# Designing a minibinder against a FeoA family protein from Breoghania sp.

Target sequence: MTSNVRCIPSYPLAMAQPGTALRLASYTCGRNVQRRLIDQGLTVGVALNVMCNDSYDPMIIEVRGIRIGFGKGLAHKVMVAEARV

Starting binder sequence: SRELQRIPAEYLDVKDRYRRHVDALIREKIREKGYLTPEVKRAVREFKRARAEFERAVHRALRAGRADMRRIKRSFRKFLRAFREARREAEAQ

A model of the two together, with the target as the first chain:
Amino acid sequence: MTSNVRCIPSYPLAMAQPGTALRLASYTCGRNVQRRLIDQGLTVGVALNVMCNDSYDPMIIEVRGIRIGFGKGLAHKVMVAEARV
Amino acid sequence: SRELQRIPAEYLDVKDRYRRHVDALIREKIREKGYLTPEVKRAVREFKRARAEFERAVHRALRAGRADMRRIKRSFRKFLRAFREARREAEAQ
Repeated sequence: MTSNVRCIPSYPLAMAQPGTALRLASYTCGRNVQRRLIDQGLTVGVALNVMCNDSYDPMIIEVRGIRIGFGKGLAHKVMVAEARV
Repeated sequence: SRELQRIPAEYLDVKDRYRRHVDALIREKIREKGYLTPEVKRAVREFKRARAEFERAVHRALRAGRADMRRIKRSFRKFLRAFREARREAEAQ
């Protein structure tokens, strides 16, 4: 199957840095955790921004004006992609 | 932990997805135009160099049995930057 050149590949949220507009692409975490994230507004396609991702835990993101902390392990289980077309 | 030991291997998968994406971009551009400009060729070479650096950082972590996340993050950032440049140049052609 050939790659879709319009669909930029995703990567773990844990690797994201401030300054790039992102969208949630998928989850690799369990169903219960997915449900909790969805309830918080972290649905596939939602726009998000990284506020802080230095050496400290948790990582901080912003979704719809609300800041959410992600522990070290969880940030690896959420996949993001650049929001640009 | 066992989950932390899996993280470097996941980054090799990410690397391969981006490699395939660039390969597909270049294949499509050659099909459309019949050539690549020097700018695109240069950006692709830089992408390959950054990809190799990132891959080495991941393999070093796998071989050592521990993840050097600062080195992996730094090399991944360079890799993404080179990817964006290659994509930008291919699209501009």

All structures here are computed, and the effect of each replacement is a prediction drawn from them rather than a measurement.

## Round 1: R to D at position 84

Where the binder's R84 becomes D, predicted affinity falls, and the starting design remains the template for further replacements. The arginine, in helix 3, lies against target E82 and forms a salt bridge with it. Aspartate puts a negative charge beside that strand residue, probably turning attraction into repulsion.

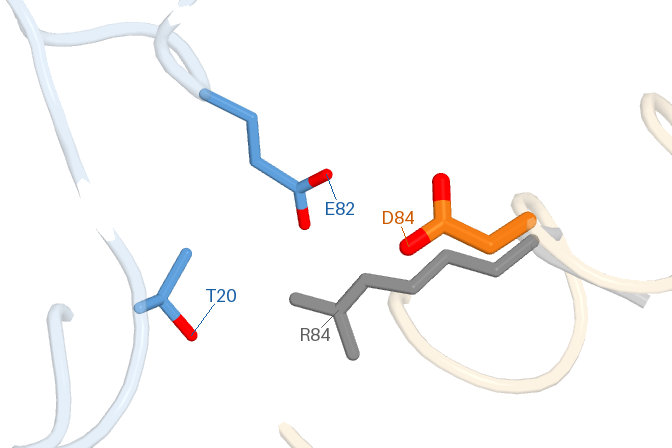
R to D at position 84 near target T20 and E82, with the old side chain gray, the new one orange and target residues blue. Each close-up shows one of several predicted models, with close polar atoms joined by dashes; a bond that most other predictions lack is treated as absent in the text.

## Round 2: E to V at position 10, L to R at position 25

Relative to the template, these helix 1 replacements make a far poorer predicted binder and are dropped. In the template, binder E10 grazes target H76, while L25 rests on target V5. The variant has no reliable pose. A charged arginine seems a poor partner for valine, but the two effects cannot be separated.

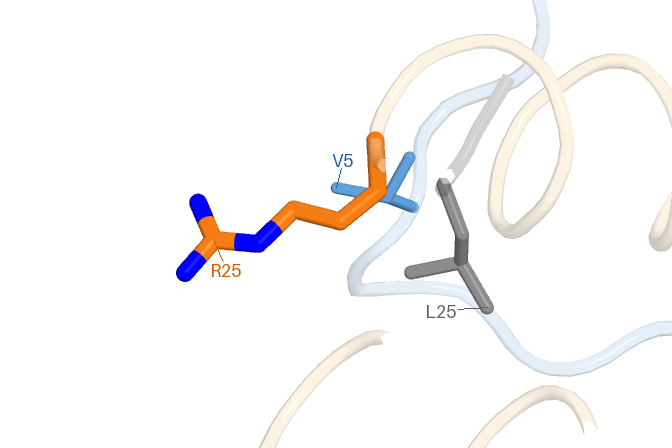
L to R at position 25 beside target V5, with the variant overlaid on the template's pose.

## Round 3: Y to W at position 11, Y to H at 18, K to M at 73, L to A at 80

In silico, this variant's affinity declines, so the template stands. In helix 1, W11 still reaches target M15 but gives up the tyrosine's contact with P12 and hydrogen bond to H76. Binder H18 stays against target P9 without bonding to its backbone.

In helix 3, M73 meets target M15 as the lysine does, while the small A80 loses the leucine's contact with target Y11. Reduced nonpolar packing may explain the decline, though no single replacement can be blamed.

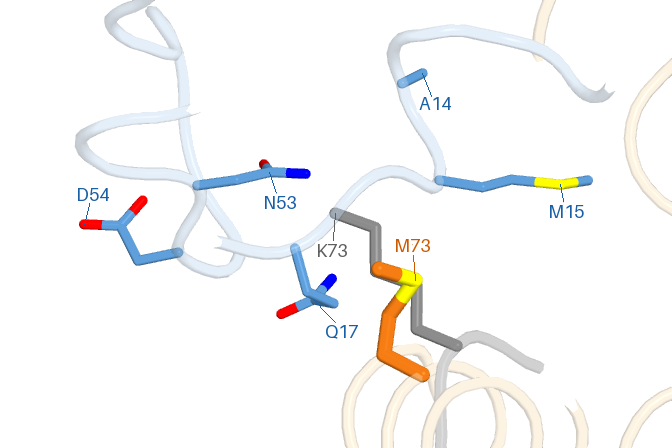
K to M at position 73 among target A14, M15, Q17, N53 and D54.

## Round 4: R to Q at position 84

Where binder R84 becomes Q, predicted affinity is preserved, and the template is kept. Glutamine still lies against target E82, with a hydrogen bond in place of the salt bridge. Elsewhere, binder E91 pairs with the target's own R84. Together with round 1, this suggests that E82 accepts a neutral donor more readily than another acid.

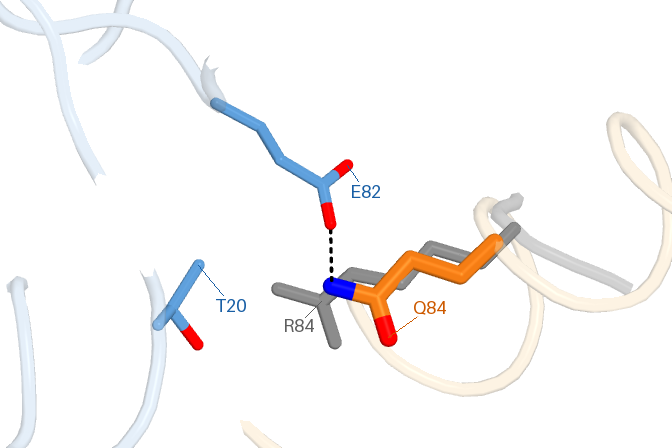
R to Q at position 84 near target T20 and E82.

## Round 5: V to A at position 14, Y to H at 18, H to Q at 21, K to R at 73

These replacements make a much poorer predicted binder than the template and are discarded. In the template, binder V14 contacts target Y11, Y18 lies on P9, H21 touches V5 and P9, and K73 meets M15. Both Y18 and H21 also bond to the target's backbone. Disturbing so much of helix 1 may be costly, but the variant's pose is too uncertain to show why.

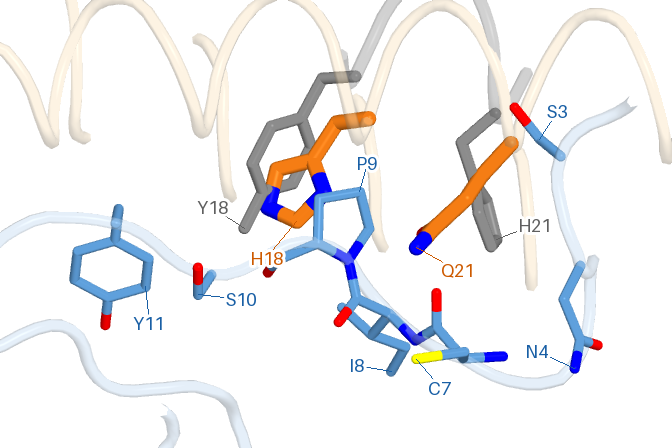
H to Q at position 21 and Y to H at 18, overlaid on the template's pose near target C7, I8, P9, S10 and Y11.

## Round 6: Y to H at position 18

In silico, affinity improves with Y to H at position 18 alone, and this variant becomes the template. The histidine gives up the hydrogen bond to the backbone of target P9 but nestles against both P9 and Y11. Binder F83 also shifts from target I8 to P9.

The smaller ring may fit this loop better. Its showing here suggests that the losses in rounds 3 and 5 involve the accompanying replacements.

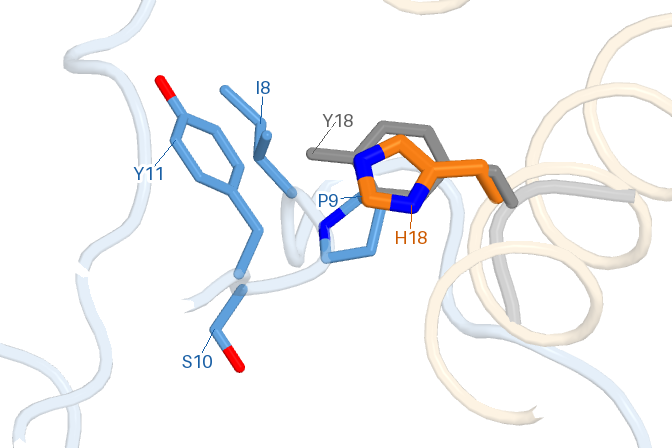
Y to H at position 18 beside target I8, P9, S10 and Y11.

## Round 7: H to K at position 21

Where binder H21 becomes K, predicted affinity drops, so histidine stays. In the current template, its ring sits against target V5 and P9 and hydrogen bonds to the backbone of C7. Lysine touches C7 and P9 but loses both the bond and V5. A compact ring that can pack and bond at once appears to suit this loop better than a flexible chain.

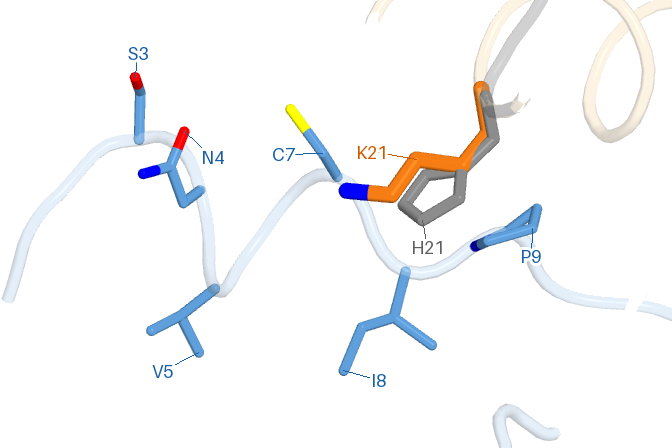
H to K at position 21 near target V5, C7, I8 and P9.

## Round 8: I to F at position 72, R to W at position 77

Relative to the template, this helix 3 pair makes a better predicted binder, and both replacements are carried forward. Binder F72 packs against target M15, which the isoleucine only brushes. W77 keeps the arginine's contact with target Q17 and adds a hydrogen bond to the M15 backbone.

Aromatic rings are good partners for methionine, and tryptophan also offers an NH donor. Either replacement, or both, could supply the gain.

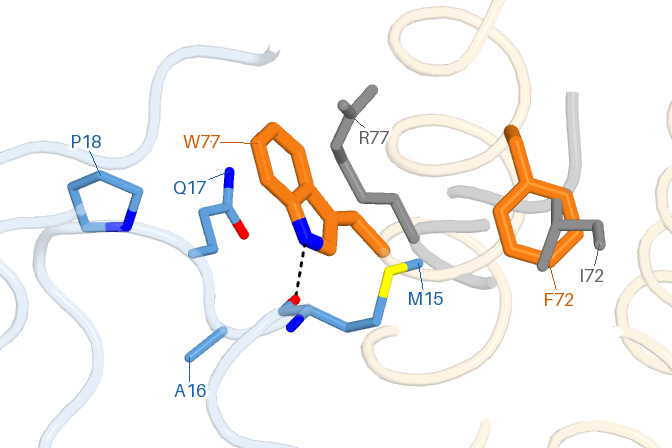
R to W at position 77 and I to F at 72 around target M15, A16, Q17 and P18.

## Round 9: H to F at position 21, E to F at 28, F to I at 76, E to Y at 91

In silico, this variant's affinity declines steeply, and the template is unchanged. No dependable pose emerges. Phenylalanine cannot make binder H21's backbone hydrogen bond, isoleucine removes the ring lying on target Y11 and M15, and tyrosine lacks E91's charge for target R84. Binder E28 only skims target V5 in the template. The cost of each replacement is unresolved.

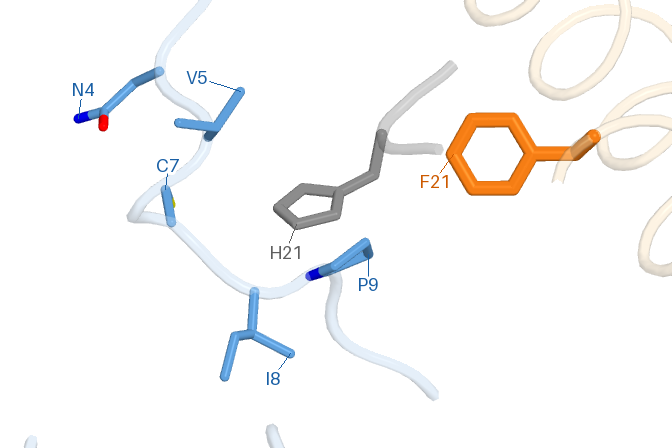
H to F at position 21, overlaid on the template's pose near target V5, C7, I8 and P9.

## Round 10: R to K at position 70

Where binder R70 becomes K, predicted affinity holds level, and the replacement is not adopted. The arginine has no lasting target contact, and the lysine only grazes target S55. Exchanging positive side chains at the edge of the interface seems to matter little.

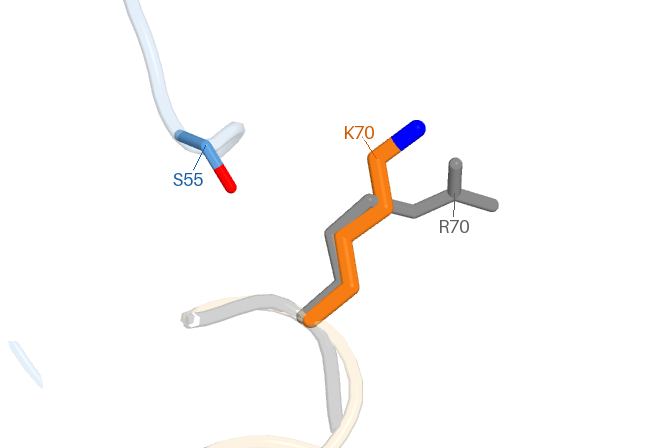
R to K at position 70 near target S55.

## Round 11: R to K at position 27, E to S at position 91

This pair makes a predicted binder equivalent to the template, which is retained. Neither residue at binder position 27, in helix 1, engages the target. Serine at 91, near the end of helix 3, loses the salt bridge to target R84. That bridge appears dispensable, perhaps because water competes for such outlying charges.

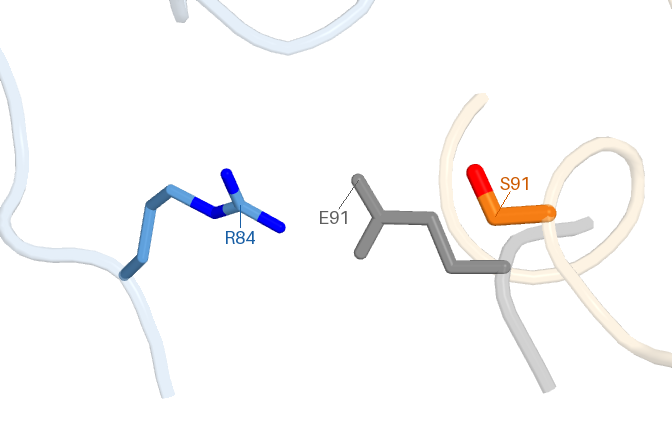
E to S at position 91 near target R84.

## Round 12: Y to R at position 11

In silico, affinity declines when binder Y11 becomes R, and the tyrosine is kept. Arginine still reaches target P12 and M15, but no longer touches or hydrogen bonds to H76. Besides those lost contacts, placing a charge against nonpolar proline and methionine may carry a cost.

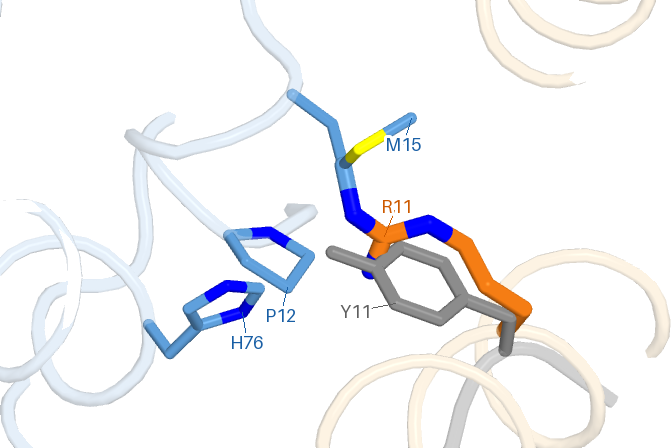
Y to R at position 11 beside target P12, M15 and H76.

## Round 13: L to R at position 25, R to A at position 84

Where these replacements are combined, predicted affinity falls, and neither is adopted. Binder R25 gives up the leucine's packing on target V5 and approaches the like-charged target R6. Binder H21 loses V5 too.

Alanine at 84 hardly reaches target E82, although binder R87 now forms a salt bridge there. Repulsion at position 25 would also fit round 2, but neither round tests that replacement alone.

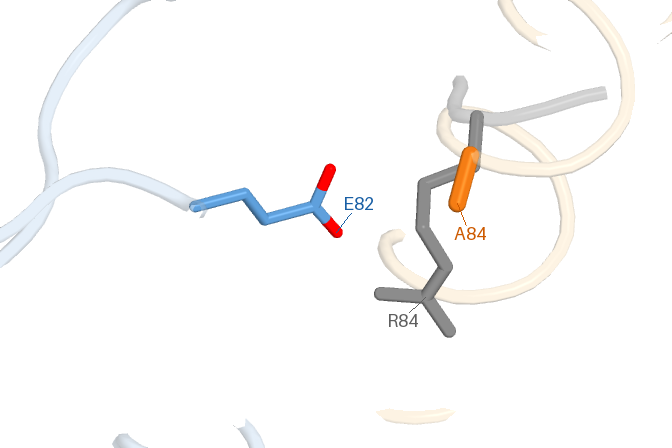
R to A at position 84 near target E82.

## Round 14: P to L at position 8, Y to L at 11, R to N at 81, F to H at 83

Relative to the template, these replacements make a better predicted binder, which becomes the new template. In helix 1, L11 keeps the packing on target P12 and M15 while letting go of H76, so the tyrosine's hydrogen bond is not essential. Position 8 has no stable target contact either way, though leucine generally suits a helix better than proline.

In helix 3, N81 brushes target Q17, where the arginine has no steady partner. H83 only skims target I8 and P9, whereas the phenylalanine packs on P9. Binder W77 gains target A16, and R87 gains I8 and a salt bridge to E82, while H21 loses its bond to C7. The improvement can be credited only to the whole set.

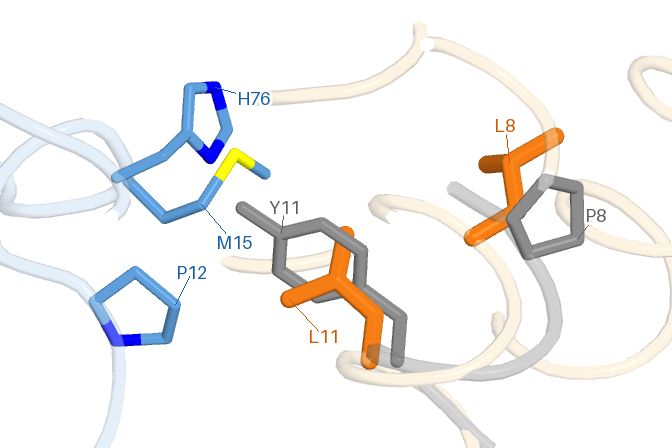
Y to L at position 11 and P to L at 8 near target P12, M15 and H76.

## Round 15: L to F at position 25

In silico, affinity declines when binder L25 becomes F, so leucine remains. Leucine sits snugly on target V5, which the phenylalanine scarcely reaches. Both are nonpolar, so shape probably makes the difference.

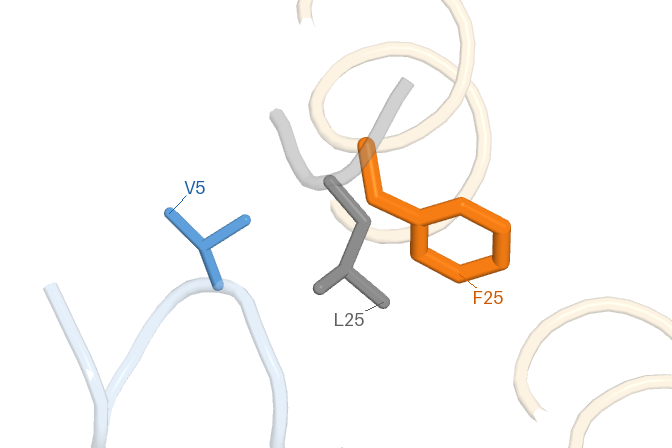
L to F at position 25 beside target V5.

## Round 16: R to N at position 20

Where binder R20 becomes N, predicted affinity is about the same, and the template stands. The shorter asparagine gives up only faint contacts with target M1 and S3, which seem to contribute little.

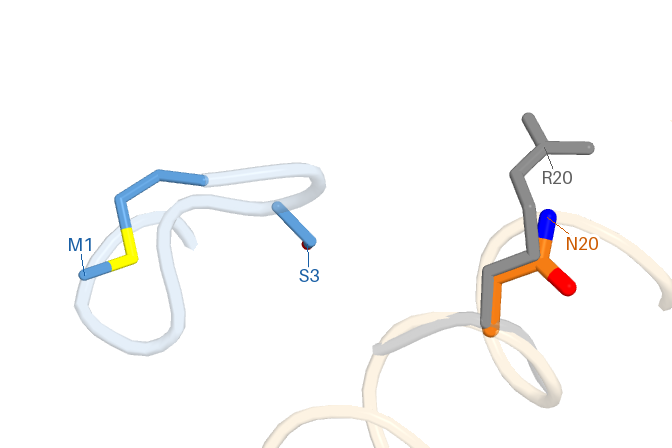
R to N at position 20 near target M1 and S3.

## Round 17: F to Y at position 76

Relative to the template, F to Y at position 76 makes a poorer predicted binder and is set aside. Phenylalanine spans target Y11 and M15, while tyrosine retains only M15. The added hydroxyl may fit badly in this largely nonpolar contact and displace the ring.

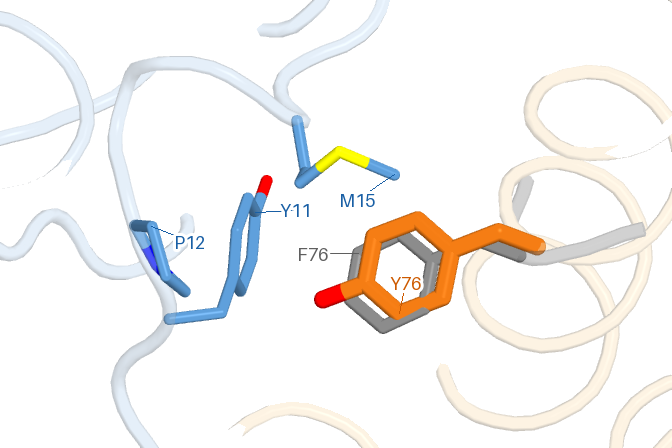
F to Y at position 76 beside target Y11, P12 and M15.

## The final design

The best design overall comes from round 14 and is predicted to bind far better than the starting one. It carries L8, L11, H18, F72, W77, N81 and H83.

Final binder sequence: SRELQRILAELLDVKDRHRRHVDALIREKIREKGYLTPEVKRAVREFKRARAEFERAVHRALRAGRADMRRFKRSFWKFLNAHREARREAEAQ

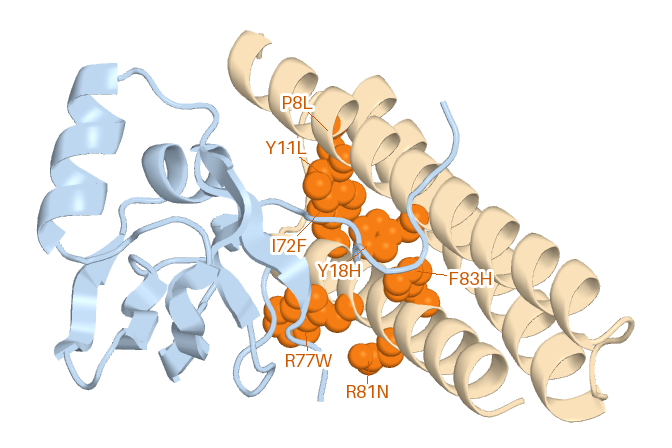
The whole final complex, with the target pale blue, the binder pale orange and side chains that differ from the start shown as orange spheres.

## What the target wants from a binder

The predictions favor nonpolar packing around target Y11, P12 and M15. Binder L11, F72 and F76 surround M15, while V14, F76 and L80 meet Y11. W77 adds a broad ring against target A16 to P18 and a donor for the M15 backbone. Some of these residues arrive in groups or are never varied alone, so their individual worth is uncertain.

Along the target loop from V5 to P9, the predictions favor compact side chains: histidine at binder positions 18 and 21, and leucine at 25. Opposite target E82, position 84 does well with arginine or glutamine. Positions 20, 27, 70 and 91 tolerate the polar replacements tried.

The models argue against an acid at 84, arginine at 11, lysine at 21, phenylalanine at 25 and tyrosine at 76. Arginine at 25, close to target R6, is also suspect.